The starting design is a 63-residue minibinder whose two helices lie against a largely helical surface of the target, Partner of sld5 from Anaeramoeba ignava (possibly a single domain of it).

Target: MNTEIGVELLKELQRTTEQLPKYDQSLVQKVIEETNRKQEQLHEMVKQKKYEDTISKTKLHILNYMIERNEQILTSYHLERGKKLIEMRWDFGSVIPNQIRENITQNEESFHHEYCQILEDYMNSLDLDLTQDHQPPSNDLYIEVRVLKDYGQIFIDGGQSIVELKKNSRLFLRRVDAENLIREGVLEHIISN

Starting binder: MSSKKKKKRSKKKKKKLFKKFKLKAWRAAYKFLVGEYGDDAGPSFEKWFLKNLDKFLKFLVFR

In silico complex, binder last:
């Protein structure tokens, strides 16, 4: 059994914490095909009733172990990539950078888009008490905000900086970084004339 | 209505909206993983995904 295909897939994922690597369709497909072959072998052995003697029992256990390991590898690969796609929403907003776009599948792009829409709908639902909103004009510059409740750390400036939101603190943030948190009621825009 | 009652009603509404957001995010993640290899994946895929769901949902919601 050549196990290095699955290990190579995990090495790629474990090595990088910075940029989402190109989706390796070829390796994923090879792992899927290997898994299907092992499942066919397992089913054939059961169909032929080869499961009572020690050698056949050992083969069944090994086949089952290989199948489960490969499925775990595939699940972990896709879950870790999904996590990086979510981090992109918080780091870069809803727009996927061109450099990243060439590295993801259509299914991954659709997931990112759907998550962004779900998150935006949620933020709008929290923020849109329009009868009580005192939202400032939509300028693209920095605004001063007051933290209304402890929220923890957030990424700002496209993920280049981390700031901690402590209740009653006053911060100077870009509008794009503050806008959703104002909608959530975590920040209050301080308007200066 | 008193300021305390208004805050309590607003907090309850926000909790309901957050629960709805978590459910929608969960369904999107499930569809994504099933879409990538669900037809070809064995029965262990759903087991491993469901086992790790709470961790993944937490990341989806608060990251």
């Amino acid at each position: 059994m050549n196990t290095e295909i699955g290990v190579e897939l995990l090495k790629e994922l474990q090595r990088t914490t910075e940029q989402l690597p190109k989706y390796d369709q070829s390796l994923v497909q090879k792992v899927i095909e290997e898994t299907n072959r092992k499942q066919e072998q397992l089913h054939e052995m059961v169909k032929q009733k080869k499961y009572e003697d020690t050698i056949s029992k050992t083969k069944l256990h090994i086949l089952n172990y290989m199948i489960e390991r490969n499925e775990q590898i595939l699940t972990s690969y896709h879950l870790e990539r999904g996590k990086k796609l979510i981090e992109m929403r918080w780091d870069f907003g809803s727009v996927i950078p061109n450099q990243i776009r060439e590295n993801i599948t259509q299914n991954e792009e659709s997931f990112h888009h759907e998550y962004c829409q779900i998150l935006e709908d949620y933020m709008n639902s929290l923020d849109l008490d329009l009868t009580q909103d005192h939202q400032p004009p939509s300028n693209d510059l920095y605004i001063e905000v007051r933290v209304l409740k402890d929220y923890g750390q957030i990424f700002i400036d496209g993920g280049q900086s981390i700031v901690e939101l402590k209740k009653n603190s006053r911060l100077f943030l870009r509008r794009v970084d503050a806008e959703n948190l104002i909608r959530e009621g975590v920040l209050e825009h301080i308007i200066s004339n | 209505m008193s300021s305390k009652k208004k805050k309590k009603r607003s907090k309850k509404k926000k909790k309901k909206l957050f629960k709805k957001f978590k459910l929608k995010a969960w369904r999107a993640a499930y569809k994504f993983l099933v879409g990538e290899y669900g037809d070809d994946a064995g029965p262990s895929f759903e087991k491993w995904f469901l086992k790790n769901l709470d961790k993944f949902l937490k990341f989806l919601v608060f990251r």

The binder's first helix sets Leu17, Phe21, Ala28 and Phe32 along the target stretch from Asn107 to Ser125. Its second lays Phe45, Trp48, Phe56, Phe59 and Leu60 mainly along target Gln72 to Glu87. All structures here are predicted, and every verdict on binding is computed from them rather than measured.

## Mutant 1: A29T + Y37F

A29T + Y37F is likely a wash. Both edits lie in the first helix. Thr29 only grazes the target, as alanine did. Phe37, lacking tyrosine's hydroxyl, keeps the contact with target Leu74 and adds Thr75 and His78, but without a net benefit. Neither edit is kept.

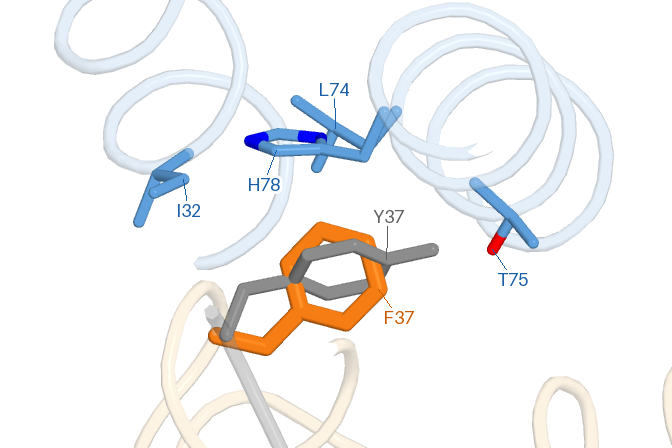
Y37F beside target Ile32, Leu74, Thr75 and His78, with the old side chain gray, the new one orange and target residues blue. Only one of the repeated predictions is pictured each time, with dashes for its possible hydrogen bonds; the text follows the consensus of the predictions, so the two can differ.

## Mutant 2: A28H

According to the prediction, A28H makes the binder much worse at holding the target. Ala28 rests against target Phe111 and Glu114, and with histidine there, no reliable complex emerges. A rigid ring may be too bulky for this close approach.

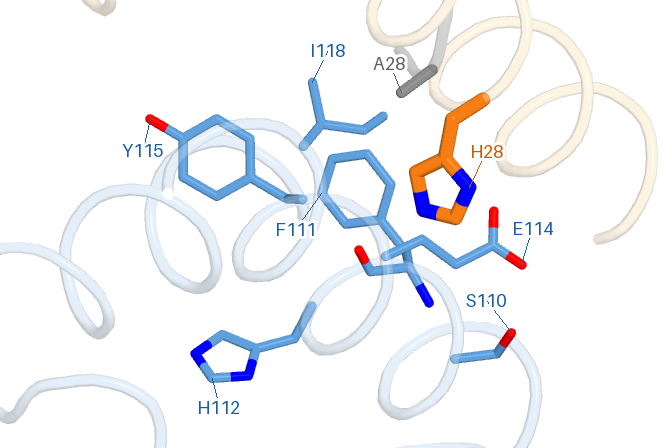
A28H with target Phe111, Glu114 and Ile118.

## Mutant 3: F21V + L60V

Predicted binding after F21V + L60V deteriorates sharply, and the binder's placement becomes uncertain. Phe21 had nestled among target Tyr115, Ile118, Leu119 and Tyr122, while Leu60 touched Ile86 and Tyr115. Valine shrinks both hydrophobic side chains, and either loss could be responsible.

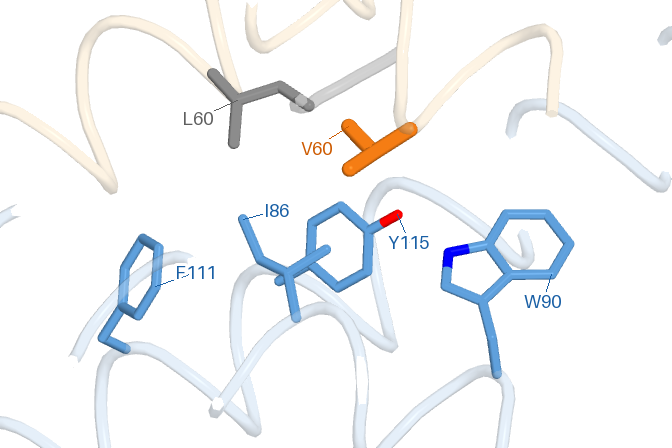
L60V with target Ile86, Trp90, Phe111 and Tyr115.

## Mutant 4: F21N

The computed effect of F21N on binding, judged against the working design, is a large reduction. This edit alone leaves no dependable pose. Small, polar asparagine presumably cannot cover the hydrophobic patch around target Ile118, Leu119 and Tyr122 as the phenyl ring does.

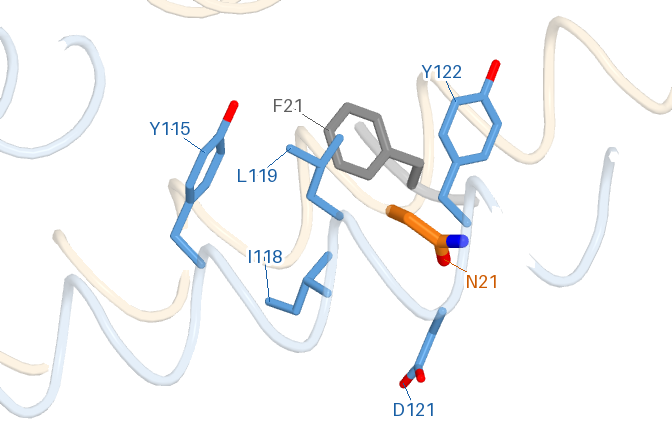
F21N laid onto the earlier design's pose, with target Tyr115, Ile118, Leu119 and Tyr122.

## Mutant 5: F21R + D40E

F21R + D40E is likely a severe setback, with no trustworthy docking. Arginine brings a charge to the hydrophobic patch that Phe21 covered. Asp40, in the binder's loop, only brushed target Ile32 and Asn36, so suspicion falls on position 21, though the pair cannot be separated.

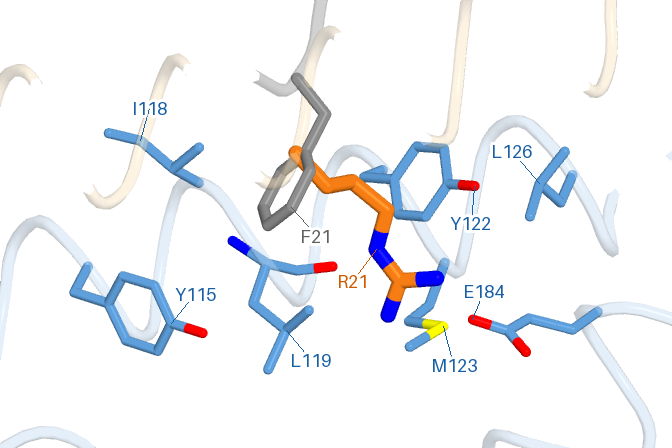
F21R laid onto the earlier design's pose, with target Tyr115, Ile118, Leu119 and Tyr122.

## Mutant 6: F21L + Y37M

According to the prediction, F21L + Y37M greatly weakens the binder's hold, leaving its position unresolved. Both edits replace rings with aliphatic chains, one facing target Tyr122, the other Leu74. Hydrophobicity alone may not suffice at position 21, but Met37 could share the blame.

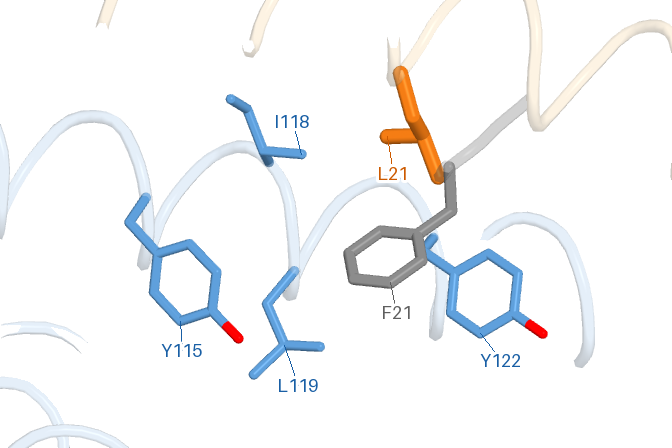
F21L with target Tyr115, Ile118, Leu119 and Tyr122.

## Mutant 7: A25G + F59I

Modelled binding after A25G + F59I deteriorates severely, and no convincing pose remains. Ala25 hardly reached target Ile118, but glycine tends to destabilize a helix. Isoleucine removes the ring that lay across target Lys83, Ile86 and Glu87. Either explanation is plausible.

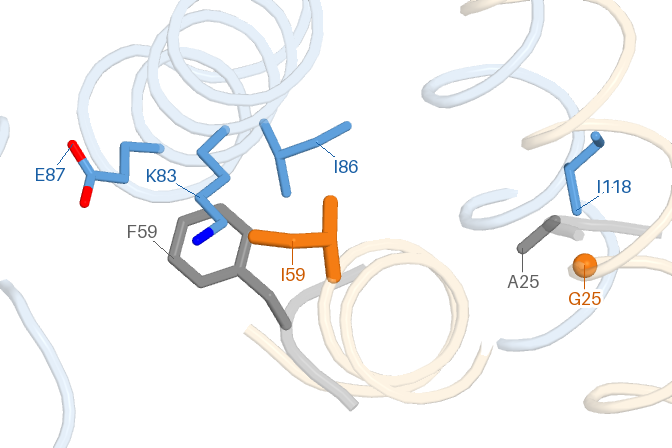
F59I and A25G laid onto the earlier design's pose, with target Lys83, Ile86, Glu87 and Ile118.

## Mutant 8: K8N + F45Q

The predicted effect of K8N + F45Q is an improvement. Position 8 makes no lasting target contact before or after. In the second helix, Phe45 touched target Thr75, whereas Gln45 lies against Glu71 and forms a hydrogen bond to it involving the backbone. Binder Asn52 now meets Thr75, while Leu33 loses target His78.

A polar side chain may suit this acidic neighbor better, although Gln45's contribution is not isolated. This mutant becomes the working design.

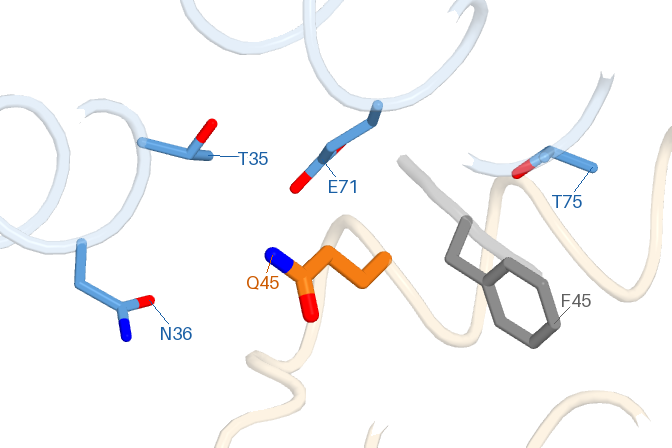
F45Q with target Thr35, Asn36, Glu71 and Thr75.

## Mutant 9: K31R

K31R is likely a wash. Arginine makes the same salt bridge to target Glu114 that lysine did, suggesting that either positive side chain serves. Lys31 stays.

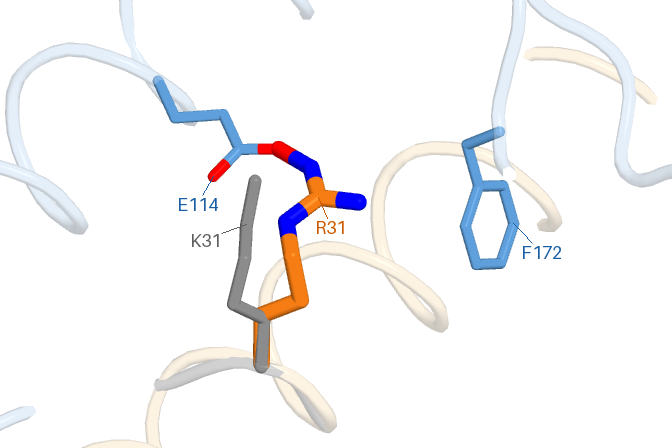
K31R with target Glu114 and Phe172, the old binder laid onto the new pose.

## Mutant 10: L17W

According to the prediction, L17W makes the binder far worse at holding the target. Leu17 fits against target Tyr122 and Ser125, but the tryptophan version cannot be placed reliably. Its broad indole probably needs more room than this spot offers.

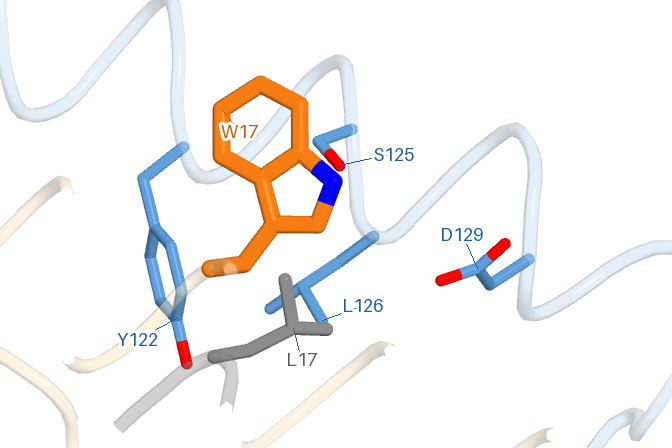
L17W with target Tyr122, Ser125, Leu126 and Asp129.

## Mutant 11: A25L

Predicted binding after A25L improves. Where alanine only skimmed target Ile118, leucine presses against both Ile118 and Tyr115, apparently filling spare hydrophobic space one helical turn from binder Phe21. The gain comes despite the loss of binder Leu60's backbone hydrogen bond to Tyr115. Leu25 joins the working design.

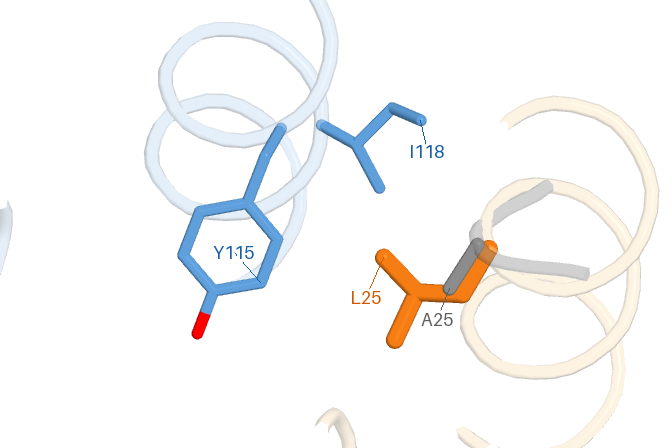
A25L with target Tyr115 and Ile118.

## Mutant 12: F21M + L60V

The computed effect of F21M + L60V is a reduction in binding. Met21 retains target Tyr122 but loses Ile118 and Leu119. Val60 gives up target Phe111, keeps Ile86 and Tyr115, and restores the backbone hydrogen bond. New contacts elsewhere, including binder Phe32 with target Leu85, do not compensate. Thinner hydrophobic coverage at either edited position could explain the decline.

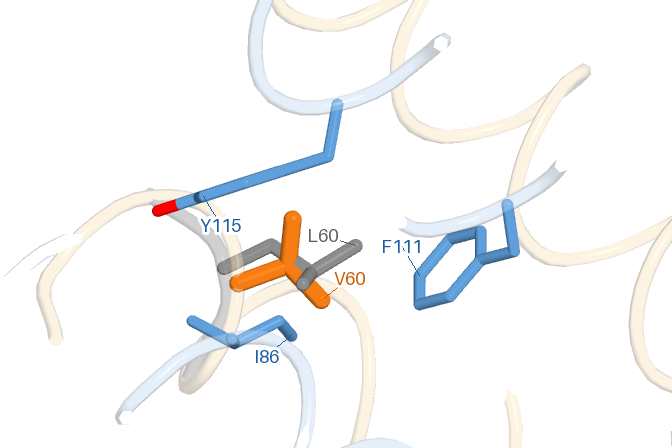
L60V with target Ile86, Phe111 and Tyr115.

## Mutant 13: E36P + L60M

E36P + L60M is likely an improvement. Glu36 hydrogen-bonded to target Thr105 and Asn107, but sat near the like charge of Glu108. Proline sheds both the bonds and that charge while still touching His78. Met60 keeps leucine's contacts with target Ile86, Phe111 and Tyr115 and regains the backbone hydrogen bond to Tyr115. Binder Phe32 also reaches target Leu85.

Relief of repulsion, a better fit at position 60, or both may account for the gain. Both edits enter the working design.

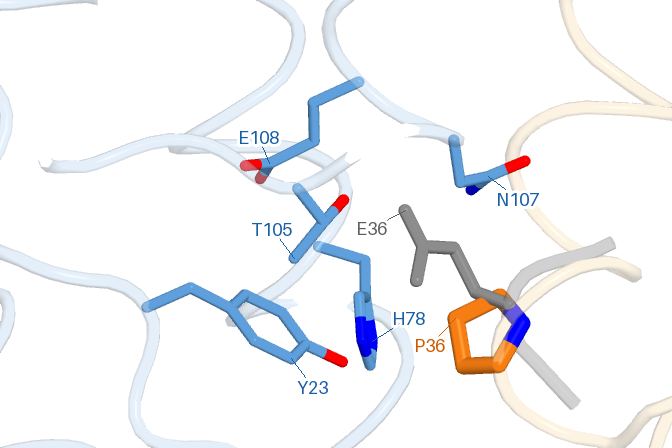
E36P with target His78, Thr105, Asn107 and Glu108.

## Mutant 14: K7S + F32Y

According to the prediction, K7S + F32Y leaves the binder's hold about the same. Neither residue at position 7 engages the target consistently. Tyr32 preserves phenylalanine's contacts and adds hydrogen bonds to the backbone of target His78 and Gly82, while binder Asn52 loses target Thr75. The new bonds may only repay the cost of taking a hydroxyl out of water. Neither edit is kept.

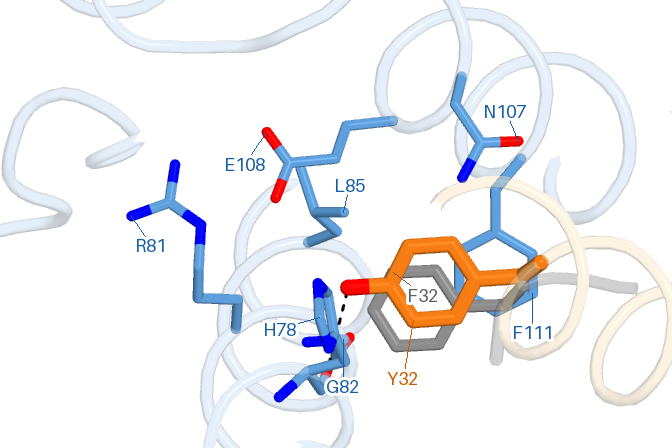
F32Y with target His78, Gly82, Leu85, Asn107, Glu108 and Phe111.

## Mutant 15: A28R + Y37L

Modelled binding after A28R + Y37L deteriorates. Arg28 gains a hydrogen bond to target Ser110 and a salt bridge to Glu114, but binder Lys31 loses its own bridge to that glutamate. Binder Phe32 loses target His78 and its backbone hydrogen bond to Asn107. Leu37 also abandons tyrosine's contacts with target Ile32 and Leu74. Crowding at position 28 and lost reach at 37 may both contribute, and neither edit is kept.

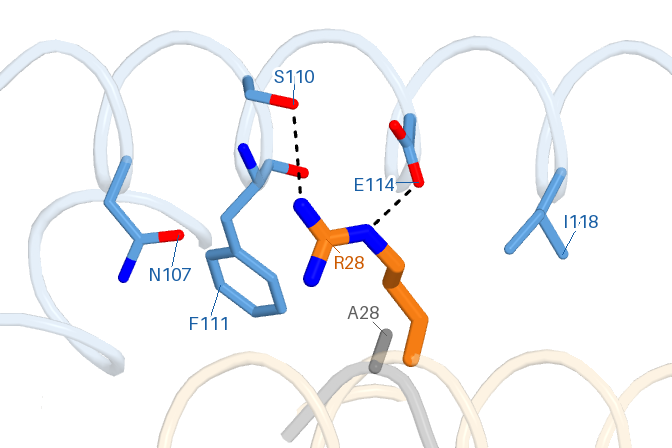
A28R with target Asn107, Ser110, Phe111 and Glu114.

## What the target wants

The best design is mutant 13, carrying K8N + A25L + E36P + F45Q + L60M. It is predicted to bind far better than the start, with a confidently modelled interface.

Final binder: MSSKKKKNRSKKKKKKLFKKFKLKLWRAAYKFLVGPYGDDAGPSQEKWFLKNLDKFLKFMVFR

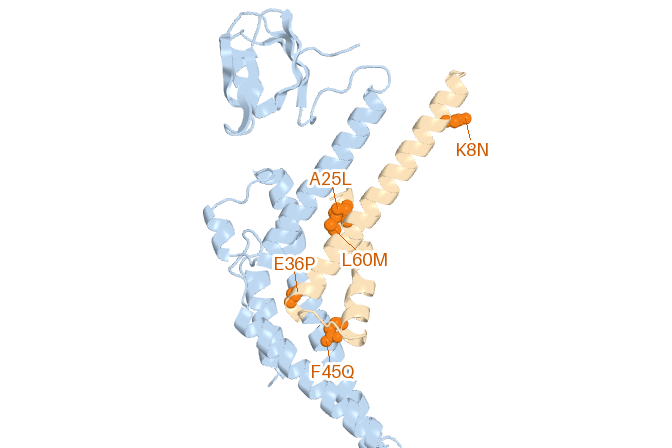
The whole final complex, with the target pale blue, the binder pale orange and side chains that differ from the start as orange spheres.

The predictions favor a hydrophobic face on the binder's first helix: leucine rather than tryptophan at 17, phenylalanine at 21 against target Ile118, Leu119 and Tyr122, leucine at 25, and small alanine at 28. Position 31 suits a positive charge facing target Glu114, and phenylalanine or tyrosine serves at 32 and 37. On the second helix, Phe56, Phe59 and Met60 cover the region around target Lys83 and Ile86.

With less certainty, since they arrive in paired edits, the predictions favor uncharged proline at 36, polar glutamine at 45 and methionine at 60. They argue most clearly against replacing Phe21 or adding bulky rings at 17 and 28. Glycine at 25 and loss of the rings at 37 or 59 are also suspect, though never tested alone.